Substitutions in an antibody Fv designed against pyrroloquinoline quinone biosynthesis protein D

The target is pyrroloquinoline quinone biosynthesis protein D from Sphingomonadales, with the sequence: MTDALRKLDDTYSETAIDDEIVLMSLRSGDFFSLQGTARSIWLLIDGSRTRANIVAALAAEYGVEPGAIAPDLDAFVAELQGVGVLAGG

The starting Fv, numbered sequentially along each of its heavy and light chains, is: VH: QVQLQQSGPELVKPGASVKMSCKASGYGARFSNIGWVKQRTGQGLEWIGEILPIKGNTYYNEKFKDKATLTADKSSNTAYMQLSSLTSEDSAVYFCARIGFGLYRPMDYWGQGTTVTVSS VL: DIELTQSPASLSASVGETVTITCRASGNIFGFLAWYQQKQGKSPQLLVYKASILADGVPSRFSGSGSGTQYSLKINSLQPEDFGSYYCQHYLSRQPPTFGGGTKLEIK

This is the structural model for those sequences.
């Protein structure tokens, strides 16, 4: 879908260690630690889910209204786009 | 903005335990880890560990694994730290801080601190 | 564990001066470094994260720089409210996020 969030798989590598995902940007060499909510969001970005799909999934997982987590998702998506691992921006 | 309210000061005897709280509120507070930091009088900062209250995941500094126990109440978004087997070395101010959950995980909002005094 | 060494341990300066505080890591931390200000009797406050990104609400006279193992916090045109203690902290993945020993900044 054109509305689905899309990872740019050739721009990073990732390693799952316990309950953490470590991303390394292939462009900058920067490392990022994805834990907790950030890890959950990253795993939900599978190429088929829109922003709205991910908000709904997180809201269901955490037992909250979609509006409670939507701003946090948007801020994180903007960060991912800003470092070039997520399309768009 | 995120606000963190810590429980009041504690005066305790050696060998006892103490449990302190850190309630996080404000927009975006529910989905972030809460970190805990120790500062003894006139000394620097030591990271104790962190917890994600909505899921319960914990991460500890190995130095504090046998001293501190982190728990949380999801419904109130409150983190707790229990310190056990208290000695004079445990007298300190203990801060909680929100850790941003994004790519850049700084401690961007801090509680006011809980002073623990261990006295004979 | 990665250790952070701050220098100087203490520093005196006049209002209007420019000061620089340094933080050296025992291994590469890839820019995962934050700076905090702590005034006497208060909680730390975030100044800079990811080595060079200024936190919201922090005056532009503060700036961070560095890479690898060498990092600096610069305060241009020092103001009376800037005195206090400054701490660096690394938060590299898979390492305890340790703090530097601190720098006490006193205004002459």

All structures are computed, and each effect described comes from a model's rating of the predicted interface, not from measurement.

The first variant carries heavy L103I, in CDR-H3. The leucine rests against target F32, F76, E79, L80 and V83, and its backbone forms a hydrogen bond to E79. The predicted effect is neutral, and the starting design is retained. Isoleucine keeps the hydrogen bond and the contacts with target F32, E79 and V83, but exchanges F76 and L80 for L34. Elsewhere, heavy R105 gains contact with target Q35, and light R94 loses its salt bridge to target E20. This largely hydrophobic patch seems to accept either shape of aliphatic side chain.

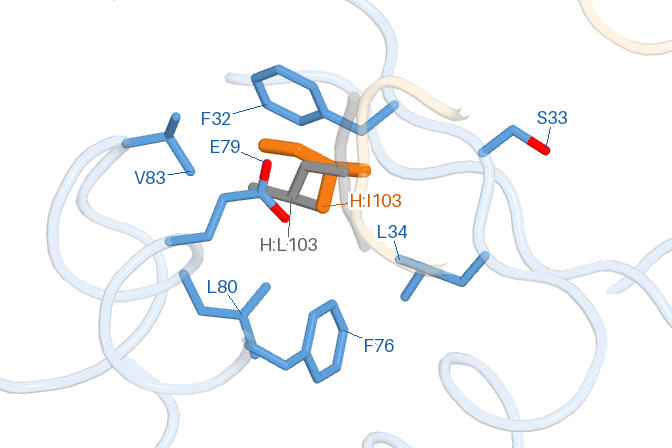
Heavy L103I, with the old side chain in gray, the new one in orange and target residues including F32, L34, F76, E79 and V83 in blue. Only one of the repeated predictions is pictured each time, with dashes for its possible hydrogen bonds; the text counts only contacts that most of the models share.

The next variant combines heavy R30I in CDR-H1 with heavy F101W in CDR-H3. R30 only grazes target V64, while F101 lies against the helical target residues T37, A38, D72 and F76. The modelled interface improves, and this becomes the best design so far. I30 makes a fuller contact with V64, and W101 keeps the phenylalanine's partners while also reaching target I41. Heavy F31 shifts from target V64 and A68 toward D72, and light K50 trades a salt bridge with target D30 for a hydrogen bond to the backbone of target F31. Both substitutions plausibly bury more nonpolar surface, but their contributions cannot be separated.

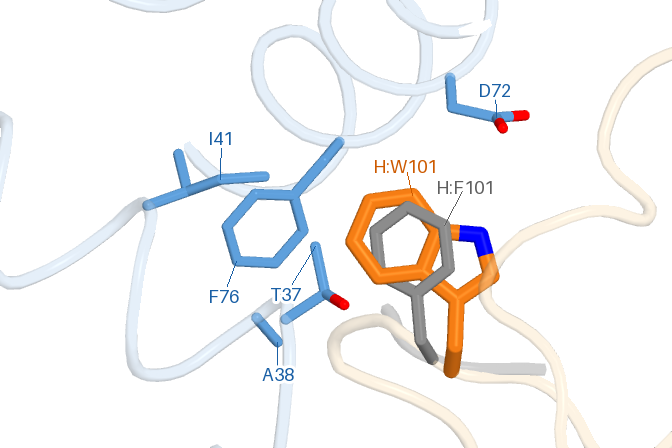
Heavy F101W with target T37, A38, I41, D72 and F76.

Heavy K55T changes a CDR-H2 lysine that forms a salt bridge with target E61 and leans on target Y62. The variant is about equal as a predicted binder and is not carried forward. Threonine still contacts Y62 but gives up the salt bridge, while heavy I30 loses target V64 and gains a backbone hydrogen bond to target D72. The charge pair appears dispensable, as is often the case when water competes for both partners.

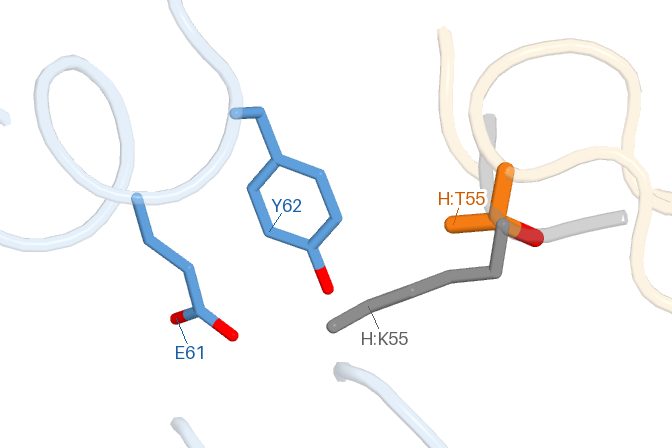
Heavy K55T with target E61 and Y62.

Light F32N replaces a CDR-L1 phenylalanine that covers target F31, F32 and S33 on a strand. The predicted effect is positive, and the substitution joins the best design so far. Asparagine makes only a marginal contact with target F31. Light K50 now lies against target D30, and heavy I30 loses target V64. The contacts do not explain the gain, although a smaller side chain might let the neighboring loops settle more easily.

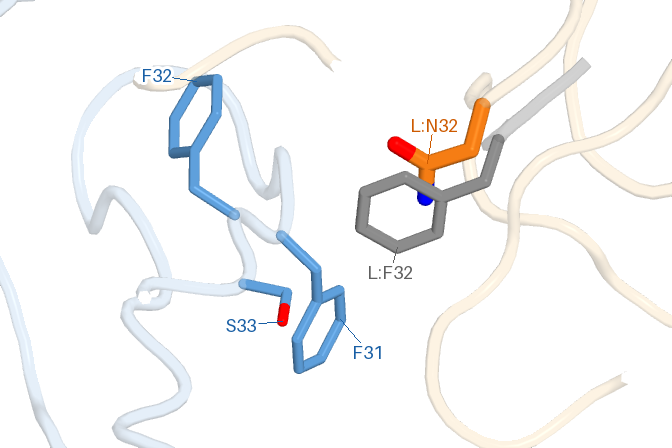
Light F32N with target F31, F32 and S33.

Heavy I54V shortens a CDR-H2 side chain that sits against target Y62. The modelled interface is essentially unchanged, so isoleucine stays. Valine maintains the contact with Y62, and heavy I30 picks up target A68. The extra carbon of isoleucine apparently adds little against the tyrosine ring.

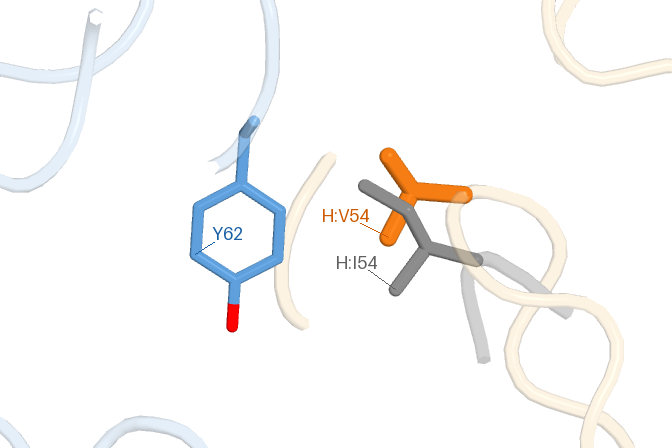
Heavy I54V with target Y62.

Light R94Y falls in CDR-L3, where the arginine forms salt bridges with target D18 and E20, contacts target I17 and donates a hydrogen bond to its backbone. This variant is a poorer predicted binder and is set aside. Tyrosine lies against target I17 and V22 but makes none of the arginine's polar interactions, and a new hydrogen bond from light S93 to target S33 does not make up the difference. With target D18, D19 and E20 in a row, this region probably suits a positive charge better than a neutral ring.

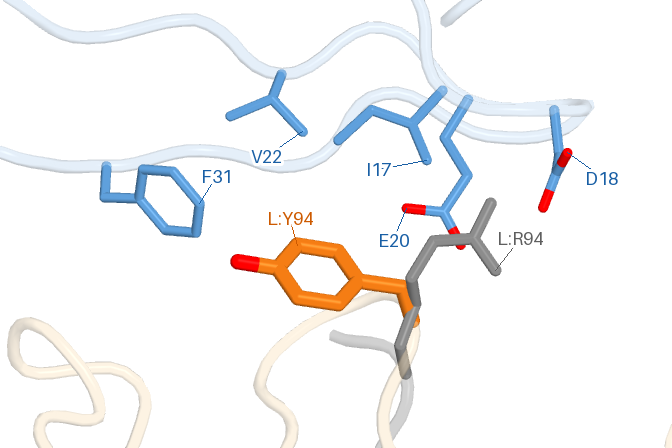
Light R94Y with target I17, D18, E20, V22 and F31.

Heavy R105W alters a CDR-H3 arginine that is only in glancing contact with target S33 and Q35. The variant is a better predicted binder and becomes the best design so far. Tryptophan settles against both residues. Heavy I30 regains target V64, heavy F31 reaches target L58, and light S93 forms a hydrogen bond to target Q35, while light K50 loses target D30. Unlike light R94, this arginine has no acidic partner, and a broad, rigid ring likely covers the uncharged surface better than a flexible, charged chain.

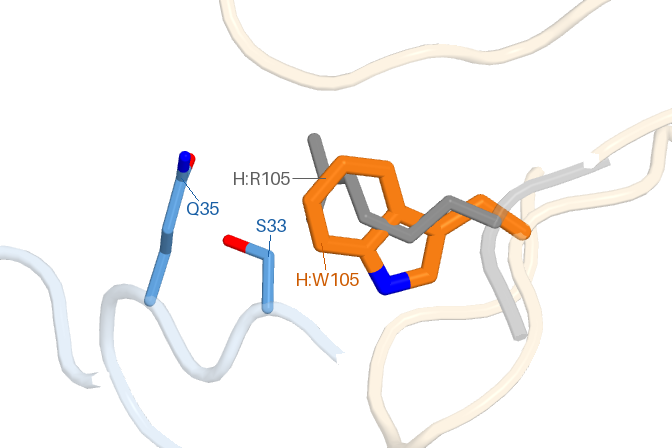
Heavy R105W with target S33 and Q35.

Heavy G102L adds a side chain between heavy W101 and L103, where glycine passes close to target S33, L34, A38, F76 and E79 with little contact. The predicted effect is strongly negative, and glycine is kept. Leucine does contact target A75, F76 and E79, and heavy I30 gains target A68, so the loss is not for want of contacts. The loop may need glycine's small size or backbone freedom to seat its larger neighbors, in which case the apparent gap is not usable space.

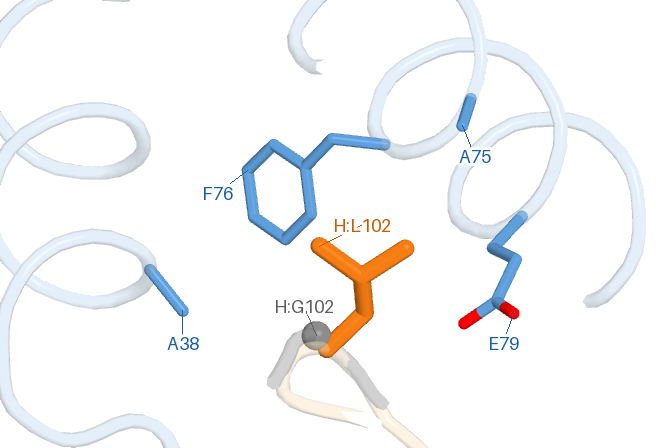
Heavy G102L with target A38, A75, F76 and E79.

Heavy L103P returns to the leucine that contacts target F32, F76, E79, L80 and V83 and makes a backbone hydrogen bond to E79. The modelled interface deteriorates sharply, and the variant is dropped. The Fv can no longer be placed reliably on the target, so no new contacts can be assigned. Proline has no backbone NH to donate, restricts the loop's shape and has less reach than leucine or isoleucine. Any of these could account for the result.

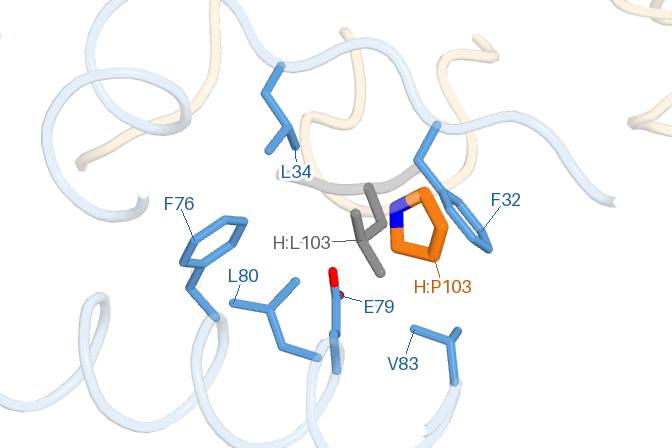
Heavy L103P with target F32, L34, F76, E79, L80 and V83.

Heavy Y27W and heavy F31N are made together in CDR-H1. Y27 rests on target P71, and F31 nestles among target T37, L58, Y62, I69 and D72. The predicted effect is negative, and neither substitution is kept. W27 finds no consistent partner. N31 contacts T37 and forms hydrogen bonds to T37 and D72, but no longer reaches L58, Y62 or I69. Heavy G28 also loses a backbone hydrogen bond to D72. The new polar bonds seem a poor exchange for the lost nonpolar contacts, though either substitution could be responsible.

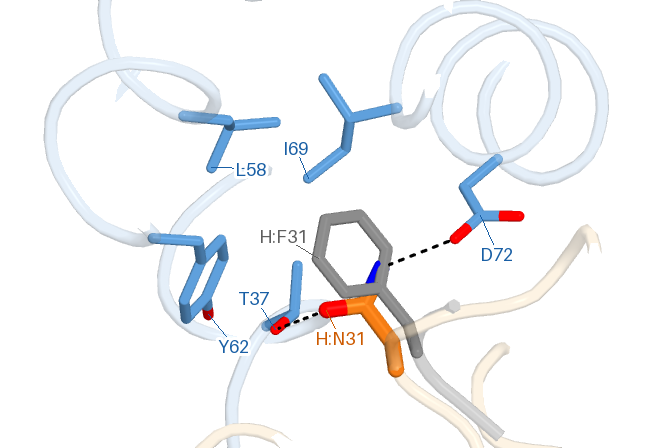
Heavy F31N with target T37, L58, Y62, I69 and D72.

Another pair combines heavy I54L, at the contact with target Y62, and heavy L103K, at the patch formed by target F32, F76, E79, L80 and V83. The variant is a much poorer predicted binder and is discarded. Its position on the target is too uncertain to read contacts from. Placing a charge in a hydrophobic patch is the more drastic change chemically, but this variant alone cannot exclude a cost from I54L.

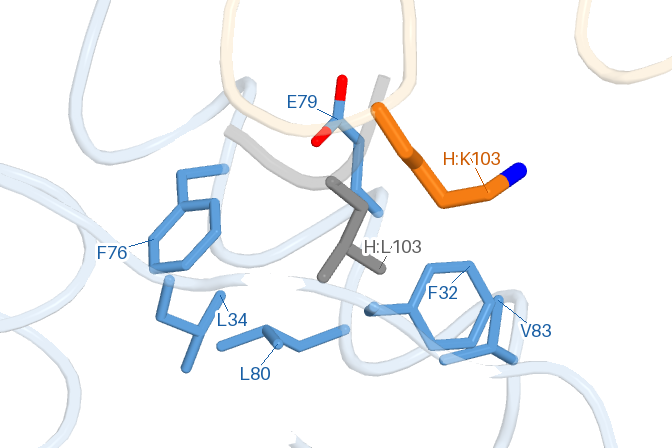
Heavy L103K, laid onto the earlier design's pose, with target F32, L34, F76, E79, L80 and V83.

Heavy I30V trims the isoleucine introduced earlier in CDR-H1, which now contacts target V64 and D72. The predicted effect is negligible, and isoleucine remains. Valine lies against target I69 instead, with a backbone hydrogen bond to D72. The partners of this position shift from variant to variant, suggesting a loose fit that either branched hydrophobic residue can satisfy.

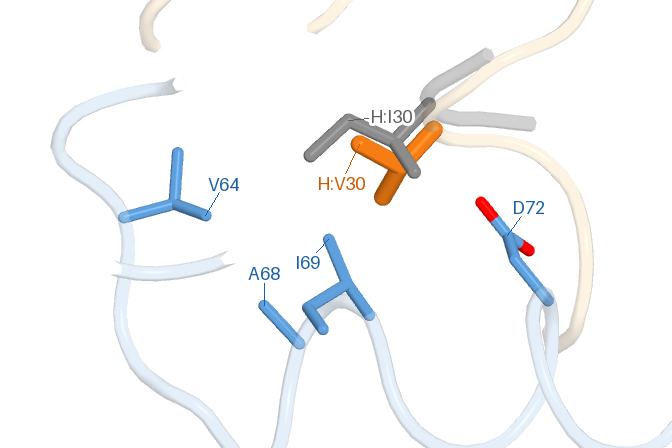
Heavy I30V with target V64, A68, I69 and D72.

Heavy Y104I replaces a CDR-H3 tyrosine that lies against target F32 and E79. The modelled interface deteriorates greatly, so tyrosine is retained. Isoleucine only brushes E79 and loses target F32, and the hydrogen bond between light S93 and target Q35 disappears. Hydrophobic character alone appears insufficient here, and the length and flat face of the ring are probably needed to meet the target phenylalanine.

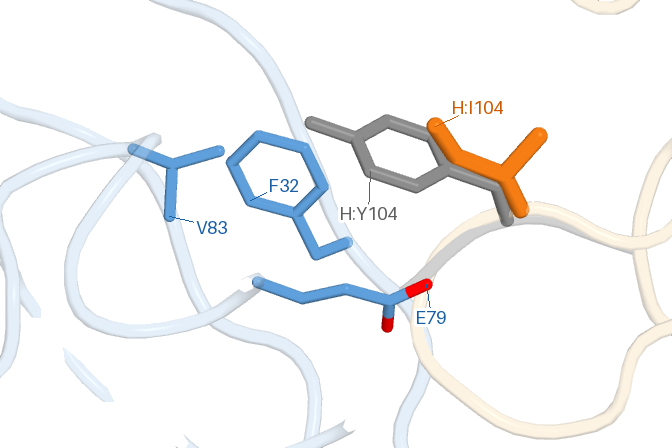
Heavy Y104I with target F32, E79 and V83.

Heavy L103K is next made alone, again replacing the leucine that contacts target F32, F76, E79, L80 and V83. The predicted effect is large and negative, and the best design so far stands. Once more the model finds no dependable placement for the Fv. The lysine is therefore enough to explain the result of the earlier pair, and the effect of heavy I54L remains unknown. Although target E79 offers a possible charge partner, burying an ammonium group among the surrounding nonpolar residues is likely too costly.

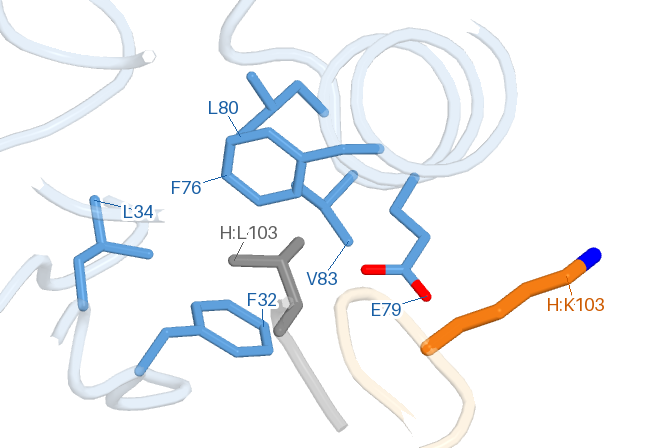
Heavy L103K, superimposed on the earlier design's pose, with target F32, L34, F76, E79, L80 and V83.

Heavy F31Q changes the CDR-H1 phenylalanine held among target T37, L58, Y62, I69 and D72. The variant is a far poorer predicted binder and is not adopted. Glutamine retains only a faint contact with Y62. The hydrogen bonds from heavy G28 to target D72 and from light S93 to target Q35 are lost, as is the contact between heavy I30 and target V64. Both variants with a polar amide at heavy position 31 lose ground, which suggests that the phenyl ring anchors this loop in a mostly nonpolar pocket.

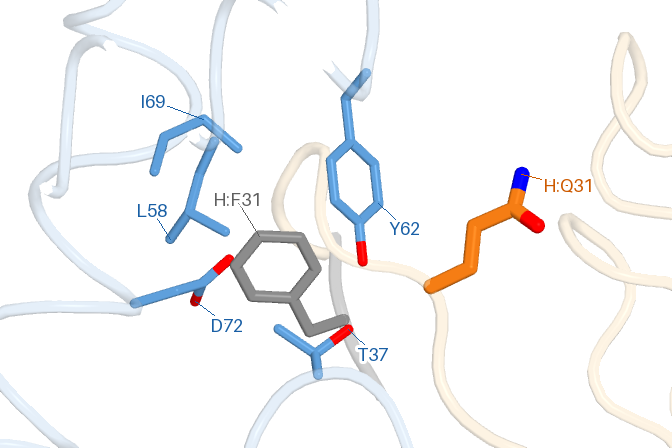
Heavy F31Q with target T37, L58, Y62, I69 and D72.

The best design overall carries heavy R30I, F101W and R105W together with light F32N. It is a far better predicted binder than the starting Fv, and its interface is modelled with confidence. Its sequence is: VH: QVQLQQSGPELVKPGASVKMSCKASGYGAIFSNIGWVKQRTGQGLEWIGEILPIKGNTYYNEKFKDKATLTADKSSNTAYMQLSSLTSEDSAVYFCARIGWGLYWPMDYWGQGTTVTVSS VL: DIELTQSPASLSASVGETVTITCRASGNIFGNLAWYQQKQGKSPQLLVYKASILADGVPSRFSGSGSGTQYSLKINSLQPEDFGSYYCQHYLSRQPPTFGGGTKLEIK

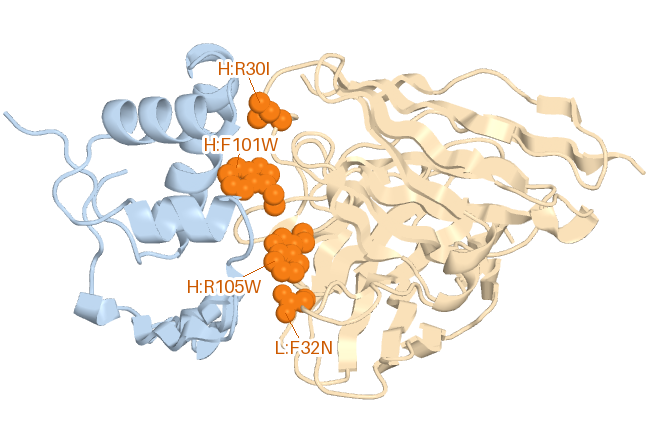
The whole final complex, with the target in pale blue, the Fv in pale orange and the side chains that differ from the start as orange spheres.

The predictions favor a binder that meets this target mainly with nonpolar side chains from the heavy chain. In CDR-H3, they favor leucine or isoleucine at heavy 103 for the patch around target F32 and V83, with its backbone hydrogen bonded to target E79. Beside it, they favor glycine at heavy 102, tyrosine at heavy 104 against target F32, and tryptophan at heavy 105 over target S33 and Q35. In CDR-H1, phenylalanine at heavy 31 suits the pocket lined by target L58, Y62 and I69. Tryptophan at heavy 101, reaching target I41, and isoleucine at heavy 30 are supported only as a pair. On the light chain, the predictions favor arginine at 94, facing the acidic stretch from target D18 to E20, and asparagine over phenylalanine at 32.

Valine is tolerated at heavy 30 and 54, and threonine at heavy 55, where the salt bridge to target E61 appears optional. The predictions argue against lysine or proline at heavy 103, leucine's bulk at heavy 102, an aliphatic replacement for the ring at heavy 104, a polar amide at heavy 31, and exchanging the charge at light 94 for a neutral ring.